The starting design was a nanobody of 124 residues, modelled against methionine–tRNA ligase, the enzyme that loads methionine onto its tRNA. Every structure and outcome here was a computational prediction, with no experimental measurement behind it.

The target sequence was: MITYDDFKKLELRVAVIKEASFHPDADKLYVLKIDSGGTEKQLVAGIRQHYLPEELIGKQIIIIDNLEPKAVRGIMSNGMLLAASDEDGLSLICPDKPRKPGSTVK

The starting nanobody was: QVQLQESGGGLVQPGGSLRLSCAASGRISSFEEMGWFRQAPGKGREFVASIDWVVGDTDYTDSVKGRFTISRDNAKNTMYLQMNNLKPEDTATYYCARNDYPYSVDRPEDVKHWGQGTQVTVSS

A model of the two together, with the target as the first chain:
Amino acid sequence: MITYDDFKKLELRVAVIKEASFHPDADKLYVLKIDSGGTEKQLVAGIRQHYLPEELIGKQIIIIDNLEPKAVRGIMSNGMLLAASDEDGLSLICPDKPRKPGSTVK
Amino acid sequence: QVQLQESGGGLVQPGGSLRLSCAASGRISSFEEMGWFRQAPGKGREFVASIDWVVGDTDYTDSVKGRFTISRDNAKNTMYLQMNNLKPEDTATYYCARNDYPYSVDRPEDVKHWGQGTQVTVSS
């Protein structure tokens, strides 16, 4: 069980996918460029086998904006998107209605 | 405590097949990725294959694509590596690997939990 203080450590934000390219060394990964409210960031995300690049450009998503940066298969990822998954597939977590890039999520 | 137990290694002729198993203790969460590494004598551990536990998406190092297939059985909490058309250069100790960060089972220094290893020898 986590506390509300634990939850408050997360900086969840709306971001917009600006670019999506294939990770050169991994069949299941995209390299995404996203706008999280005037700041462009790069994410490496395991959604490649579930979305075409054209489905992603312009799409709003929810990210953890303050996750410690990590090299993923040799490419730096500065945050993480949220997705729901089960044995049948994967679905990105998105705002139900459009919101400004960088909008806080609580 | 997380424990990983490999089995299925052995001696095989070139062109032969082996199936490795890795039984995991404890629940494997949706945040976790599992995979296989191998280590030939005098070399470091190198990535072989990985699988996303829930979705089942896979990745392979180039030298094994088309010959090796990673899979898992969620009910048995077990990962597998089917190795076909084995070559002498596949000779190594094979290690099961588990990490609790997505898409992170690609470098040995990032792996959180290792199995004990199982020897695969492809003898010409």

Numbering ran sequentially along each chain, with no antibody scheme. The nanobody sat around three positive target residues, K28, K70 and R73. Its E33, in CDR1, formed a salt bridge with K28. In CDR2, S50, D57 and D59 also met K28, while D57 hydrogen-bonded to target H50 and D59 paired with R73. In CDR3, Y101 and D110 met K70, D106 held R73, and Y103 lay against target L29 and G46. Each mutant was compared with its parent, the best design up to that point.

We began with D52A and D59N, both in CDR2. The mutant's predicted affinity was far lower than the parent's, and it found no reliable pose. D52 had only grazed target K28, but D59 had packed against A26 and K28, hydrogen-bonded to the D27 backbone and paired with R73. Losing that salt bridge may have outweighed any relief of repulsion from D27, though the two substitutions could not be separated.

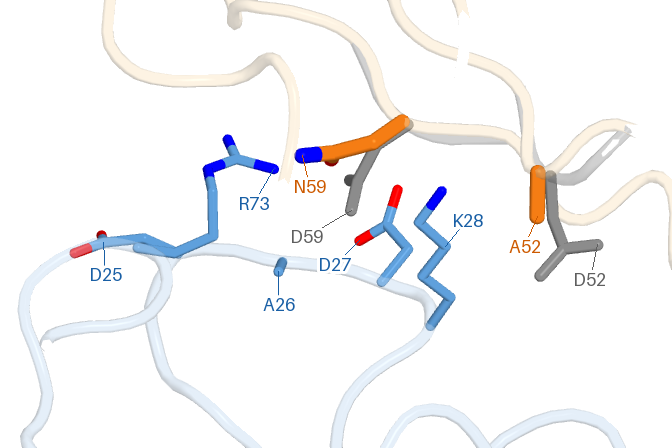
D52A and D59N laid onto the parent's pose near target D27, K28 and R73, with old side chains gray, new ones orange and target residues blue. In every panel, a dashed line is a polar contact in that particular model; the text follows the consensus of the predictions, so the two can differ.

Next came V105Y and R107D in CDR3. The modelled interface was better than the parent's. Neither old side chain had made steady contact. Y105 now packed against target K28, L29 and R73, while D107 brushed K70. An aromatic ring can lie along the hydrocarbon stems of lysine and arginine, and an acid should suit K70 better than an arginine. Either may have helped, and both were carried forward.

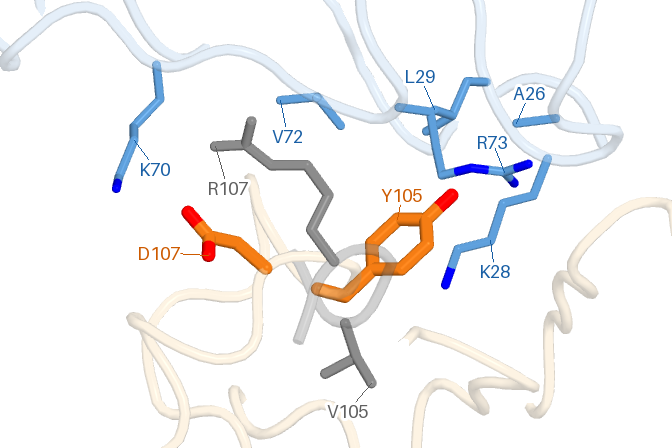
V105Y and R107D with target K28, L29, K70 and R73.

S104G and E109S were also in CDR3. With the parent as the baseline, they raised predicted affinity. S104 had lightly touched target K70, A71 and V72, glycine grazed only K70, and position 109 made no steady contact either way. Those contacts did not explain the gain, although glycine may have let the loop settle differently. This mutant became the parent.

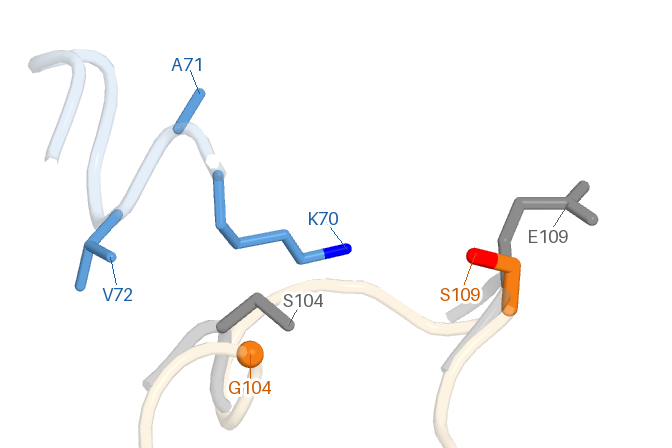
S104G and E109S with target K70, A71 and V72.

For D106V with D107Q, the computed strength of binding shrank sharply. In this parent, D107 formed a salt bridge with target K70, and D106 hydrogen-bonded to the R73 backbone. Valine packed against V72 and R73 but could not make that bond, and glutamine only brushed A71. Removing two acids from such positive surroundings probably cost more than the packing returned.

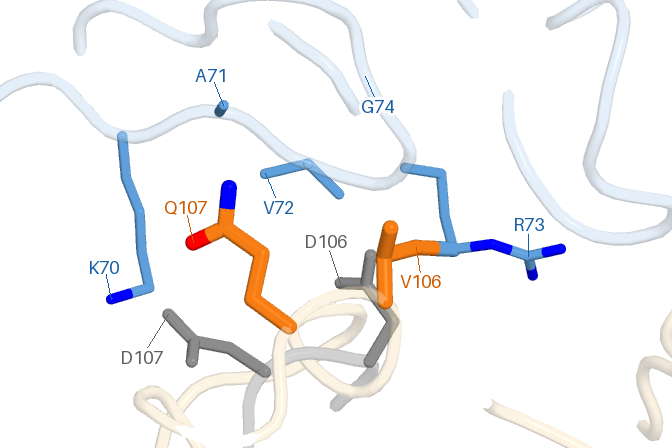
D106V and D107Q with target K70, A71, V72 and R73.

We then had D52N in CDR2 with Y105F in CDR3. Predicted affinity came out far below the parent's. Position 52 grazed target K28 before and after. Phenylalanine, however, kept only a light touch on R73, where tyrosine had packed against K28, L29 and R73. The hydroxyl may have helped seat the ring, but D52N could also have contributed.

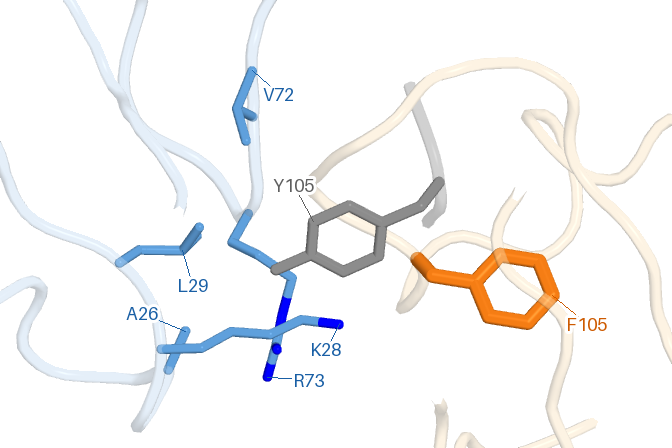
Y105F with target K28, L29 and R73.

Y105L was paired with D107E. The modelled interface was much worse than the parent's. Leucine hardly reached target R73 and gave up the packing on K28 and L29. Glutamate kept the negative charge yet lost the K70 salt bridge, which suggested that length and placement mattered as well as charge.

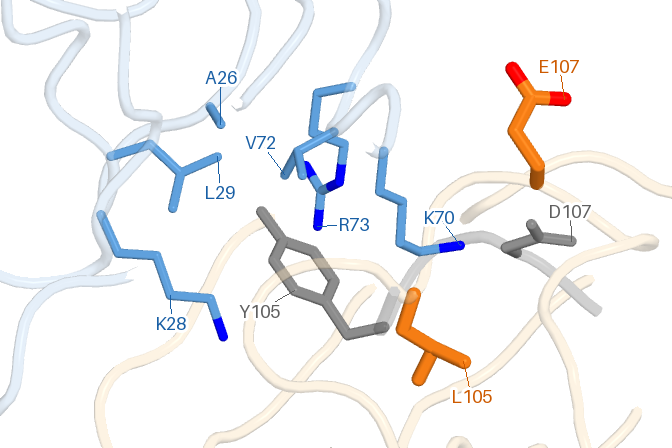
Y105L and D107E with target K28, L29, K70 and R73.

Y101E, in CDR3, was tried alone. Against the parent, it greatly lowered predicted affinity. The tyrosine had packed against target K70, and the glutamate made no steady contact. An acid near a lysine sounds attractive, but this position apparently needed a surface for the lysine to rest on.

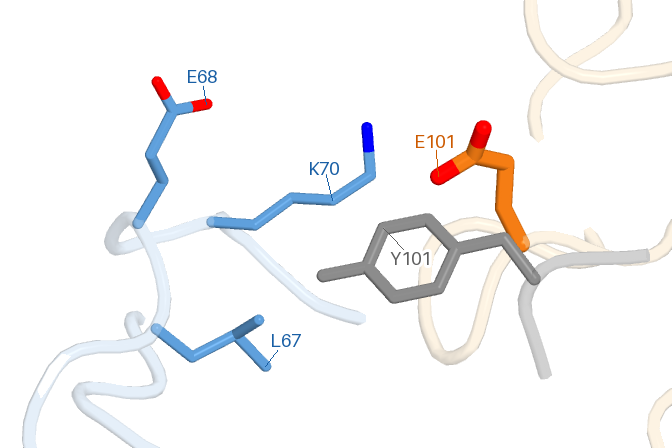
Y101E with target L67, E68 and K70.

Y103L was another single CDR3 substitution. The computed strength of binding grew. By now Y103 lay against target V72, S77, G79 and M80, with a hydrogen bond to the G79 backbone. Leucine gave up that bond and packed against K70, V72 and M80, all on strands. A compact nonpolar side chain seemed to fit this greasy patch better, and the mutant became the parent.

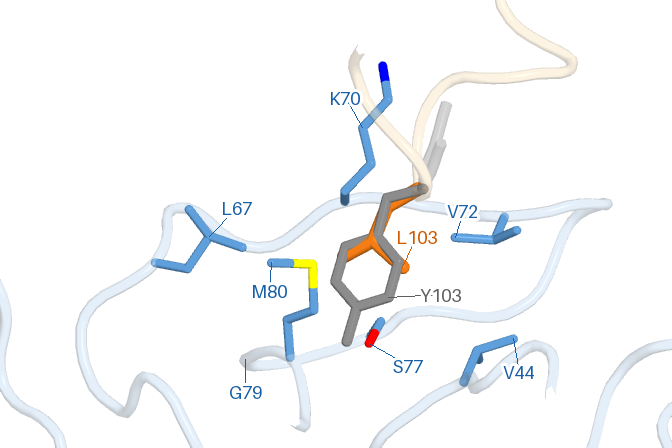
Y103L with target K70, V72, S77, G79 and M80.

Back in CDR2 came D52Y. Its predicted affinity was far lower than the parent's. D52 had no steady contact, whereas tyrosine packed against target K28 and G46. Elsewhere, though, framework F47 lost its packing on target R73, and framework Y60 lost its backbone hydrogen bond to that residue. The added bulk may have won local contact by unseating other parts of the interface.

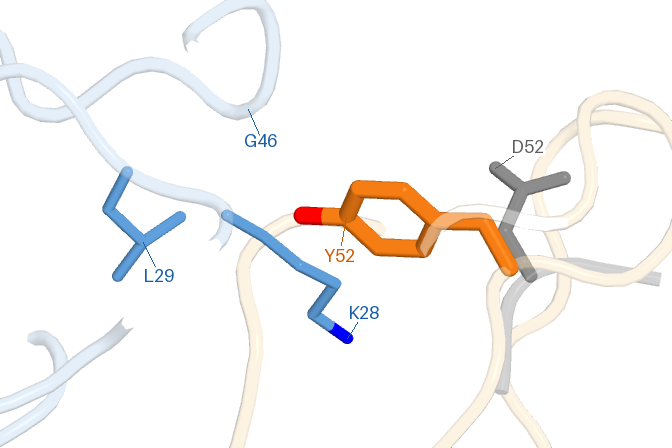
D52Y with target K28, L29 and G46.

D52Y was then combined with Y101N. The modelled interface was much poorer than the parent's. Y52 again packed against target K28 and G46, and the bond from Y60 to target R73 again disappeared. Asparagine only brushed K70, where Y101 had packed. Since D52Y had fared badly alone, this said little about Y101N itself.

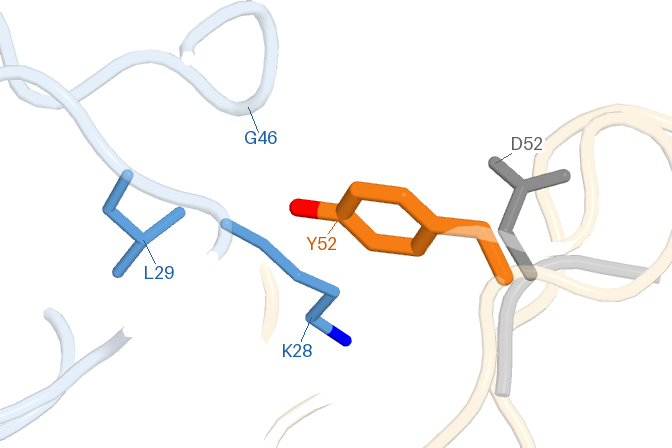
D52Y with target K28, L29 and G46.

L103I and Y105L changed two CDR3 packing residues together. Relative to the parent, they cut predicted affinity steeply, and the pose shifted. Isoleucine kept target V72 but traded K70 and M80 for L29 and A45. Leucine at 105 only grazed R73, where tyrosine had covered K28, L29, V72 and R73. Both new side chains were hydrophobic, so shape seemed to matter too.

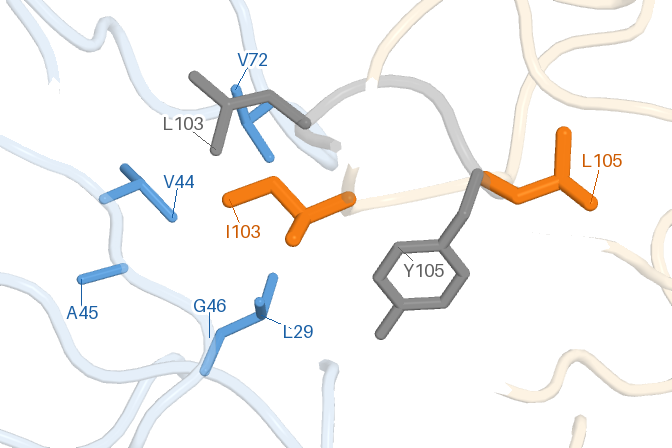
L103I and Y105L with target L29, A45 and V72, the old binder laid onto the new pose.

With Y101R and D106E, computed binding weakened greatly. Arginine still packed against target K70 but put a positive charge beside it. Glutamate kept the hydrogen bond to the R73 backbone and added packing on V72. Repulsion at 101 was the more obvious suspect, although the binder's Y60 also lost its bond to R73, and neither substitution was tested alone.

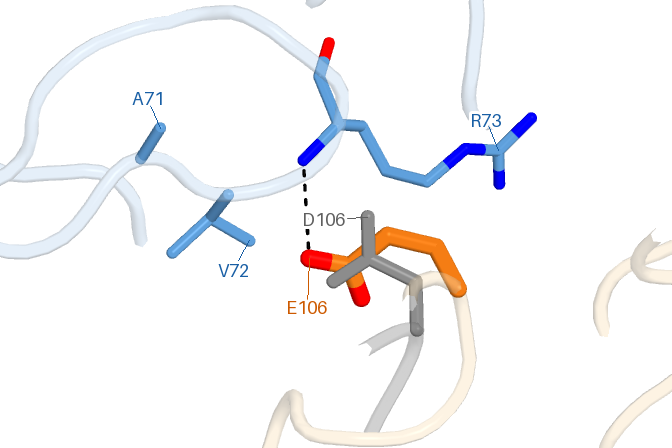
D106E with target A71, V72 and R73.

L103Y, restoring the earlier tyrosine, came with Y105R. Predicted affinity fell far below the parent's, and the pose shifted. Y103 lay against target L29, A45 and G46, away from the leucine's patch. R105 lost the ring's packing and sat near the like charge of K70. The earlier single substitution had already favored leucine at 103, and repulsion plausibly added to the loss.

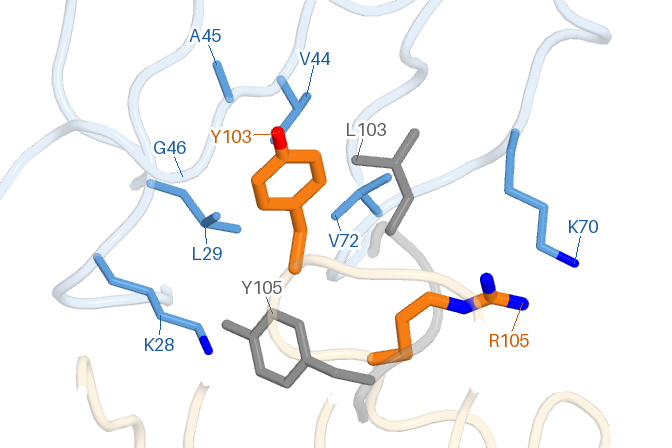
L103Y and Y105R with target K28, L29, G46, K70 and V72, the old binder laid onto the new pose.

Y105G was tried with D107E. The modelled interface was far worse than the parent's, in a shifted pose. Neither new residue held a steady contact. Glycine had no side chain to cover target K28, L29, V72 and R73, and glutamate once more missed the salt bridge that aspartate had made with K70.

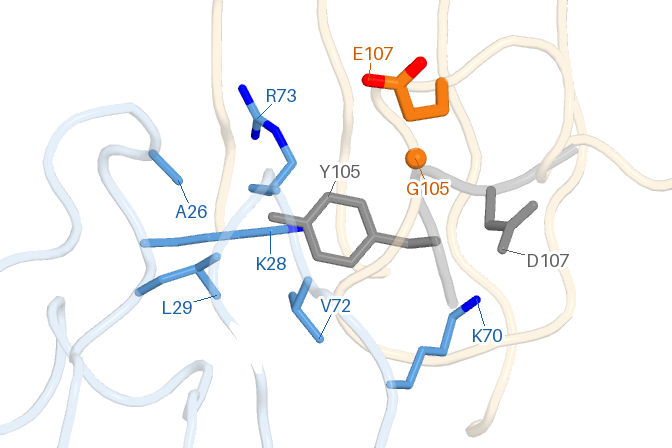
Y105G and D107E with target K28, L29, K70, V72 and R73.

S50M and D57S were both in CDR2. They kept predicted affinity at about the parent's level. Methionine packed against target K28, which S50 had only grazed. S57 hydrogen-bonded to K28 but gave up the aspartate's contacts with target Q49 and H50, and the binder's E33 lost its salt bridge to K28. Gains and losses may have cancelled, and the parent was retained.

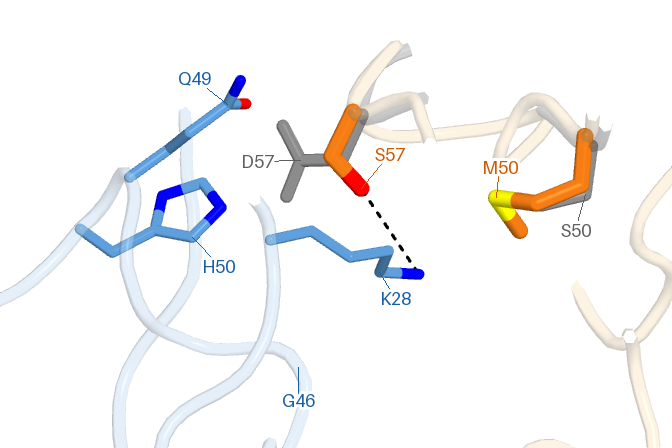
S50M and D57S with target K28, Q49 and H50.

For D59T with D106V, predicted binding strength dropped sharply, and no dependable pose emerged. Both aspartates had held target R73, D59 by a salt bridge and D106 through the target's backbone. Neither replacement carried a charge, so the mutant probably lost its hold on that arginine from CDR2 and CDR3 at once.

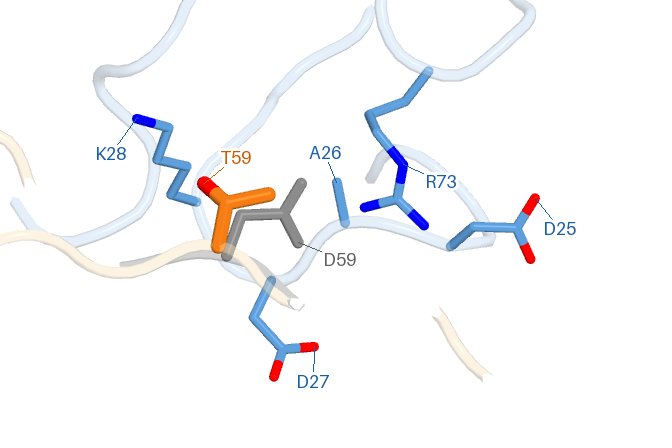
D59T laid onto the parent's pose, with target A26, K28 and R73.

V54I in CDR2 was joined by L103T in CDR3. The mutant's predicted affinity was much lower than the parent's. Isoleucine packed against target D86 just as valine had. Threonine only brushed G46 and V72, and the nearby binder residue Y105 lost its packing on target K28 and L29. The contacts pointed to the smaller, more polar threonine, without proving it responsible.

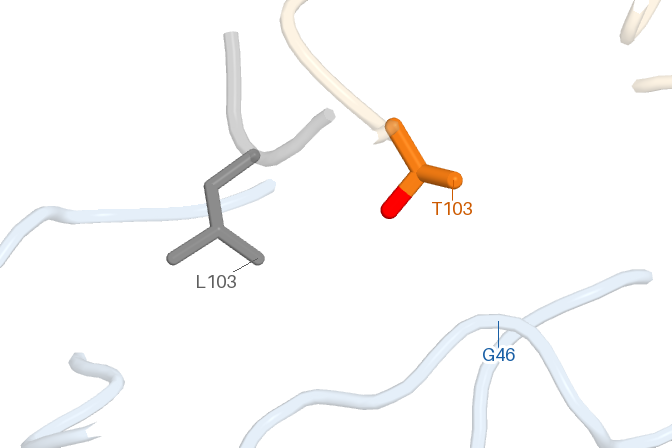
L103T with target G46, the old binder laid onto the new pose.

The best design overall was therefore the one carrying Y103L, S104G, V105Y, R107D and E109S, all in CDR3. It was predicted to bind far better than the start, with a confidently modelled interface.

Its sequence was: QVQLQESGGGLVQPGGSLRLSCAASGRISSFEEMGWFRQAPGKGREFVASIDWVVGDTDYTDSVKGRFTISRDNAKNTMYLQMNNLKPEDTATYYCARNDYPLGYDDPSDVKHWGQGTQVTVSS

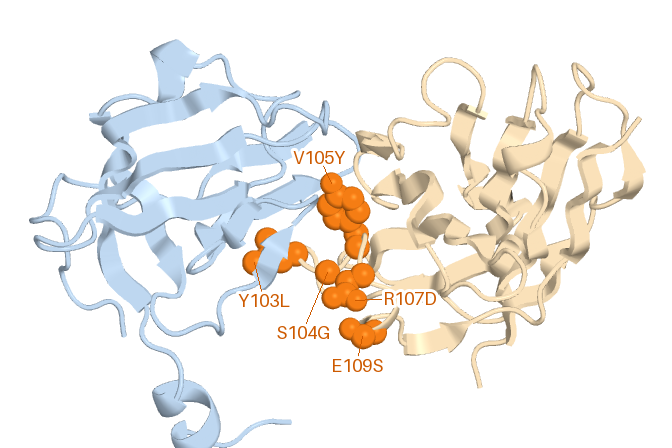
The final complex, with the target pale blue, the binder pale orange and side chains that differ from the start as orange spheres.

So what did this target want? The predictions favored a binder that met target K28, K70 and R73 with both well-placed acids and packing surfaces. On the binder, that meant aspartates at 59 and 106 for R73, and at 107 for K70, supported by D110. It meant tyrosine at 101 against K70, tyrosine at 105 across K28, L29, V72 and R73, and leucine at 103 against K70, V72 and M80. The single substitutions at 101 and 103 gave the clearest evidence, since the other preferences came from pairs. Positions 50 and 57 tolerated a joint change.

The predictions argued against a bulky ring at 52, positive charges beside target K70, and neutralizing the acids that held K70 and R73. They also discouraged trading either tyrosine for an acid or a smaller side chain, or assuming that a close relative, such as glutamate at 107 or isoleucine at 103, would do the same job.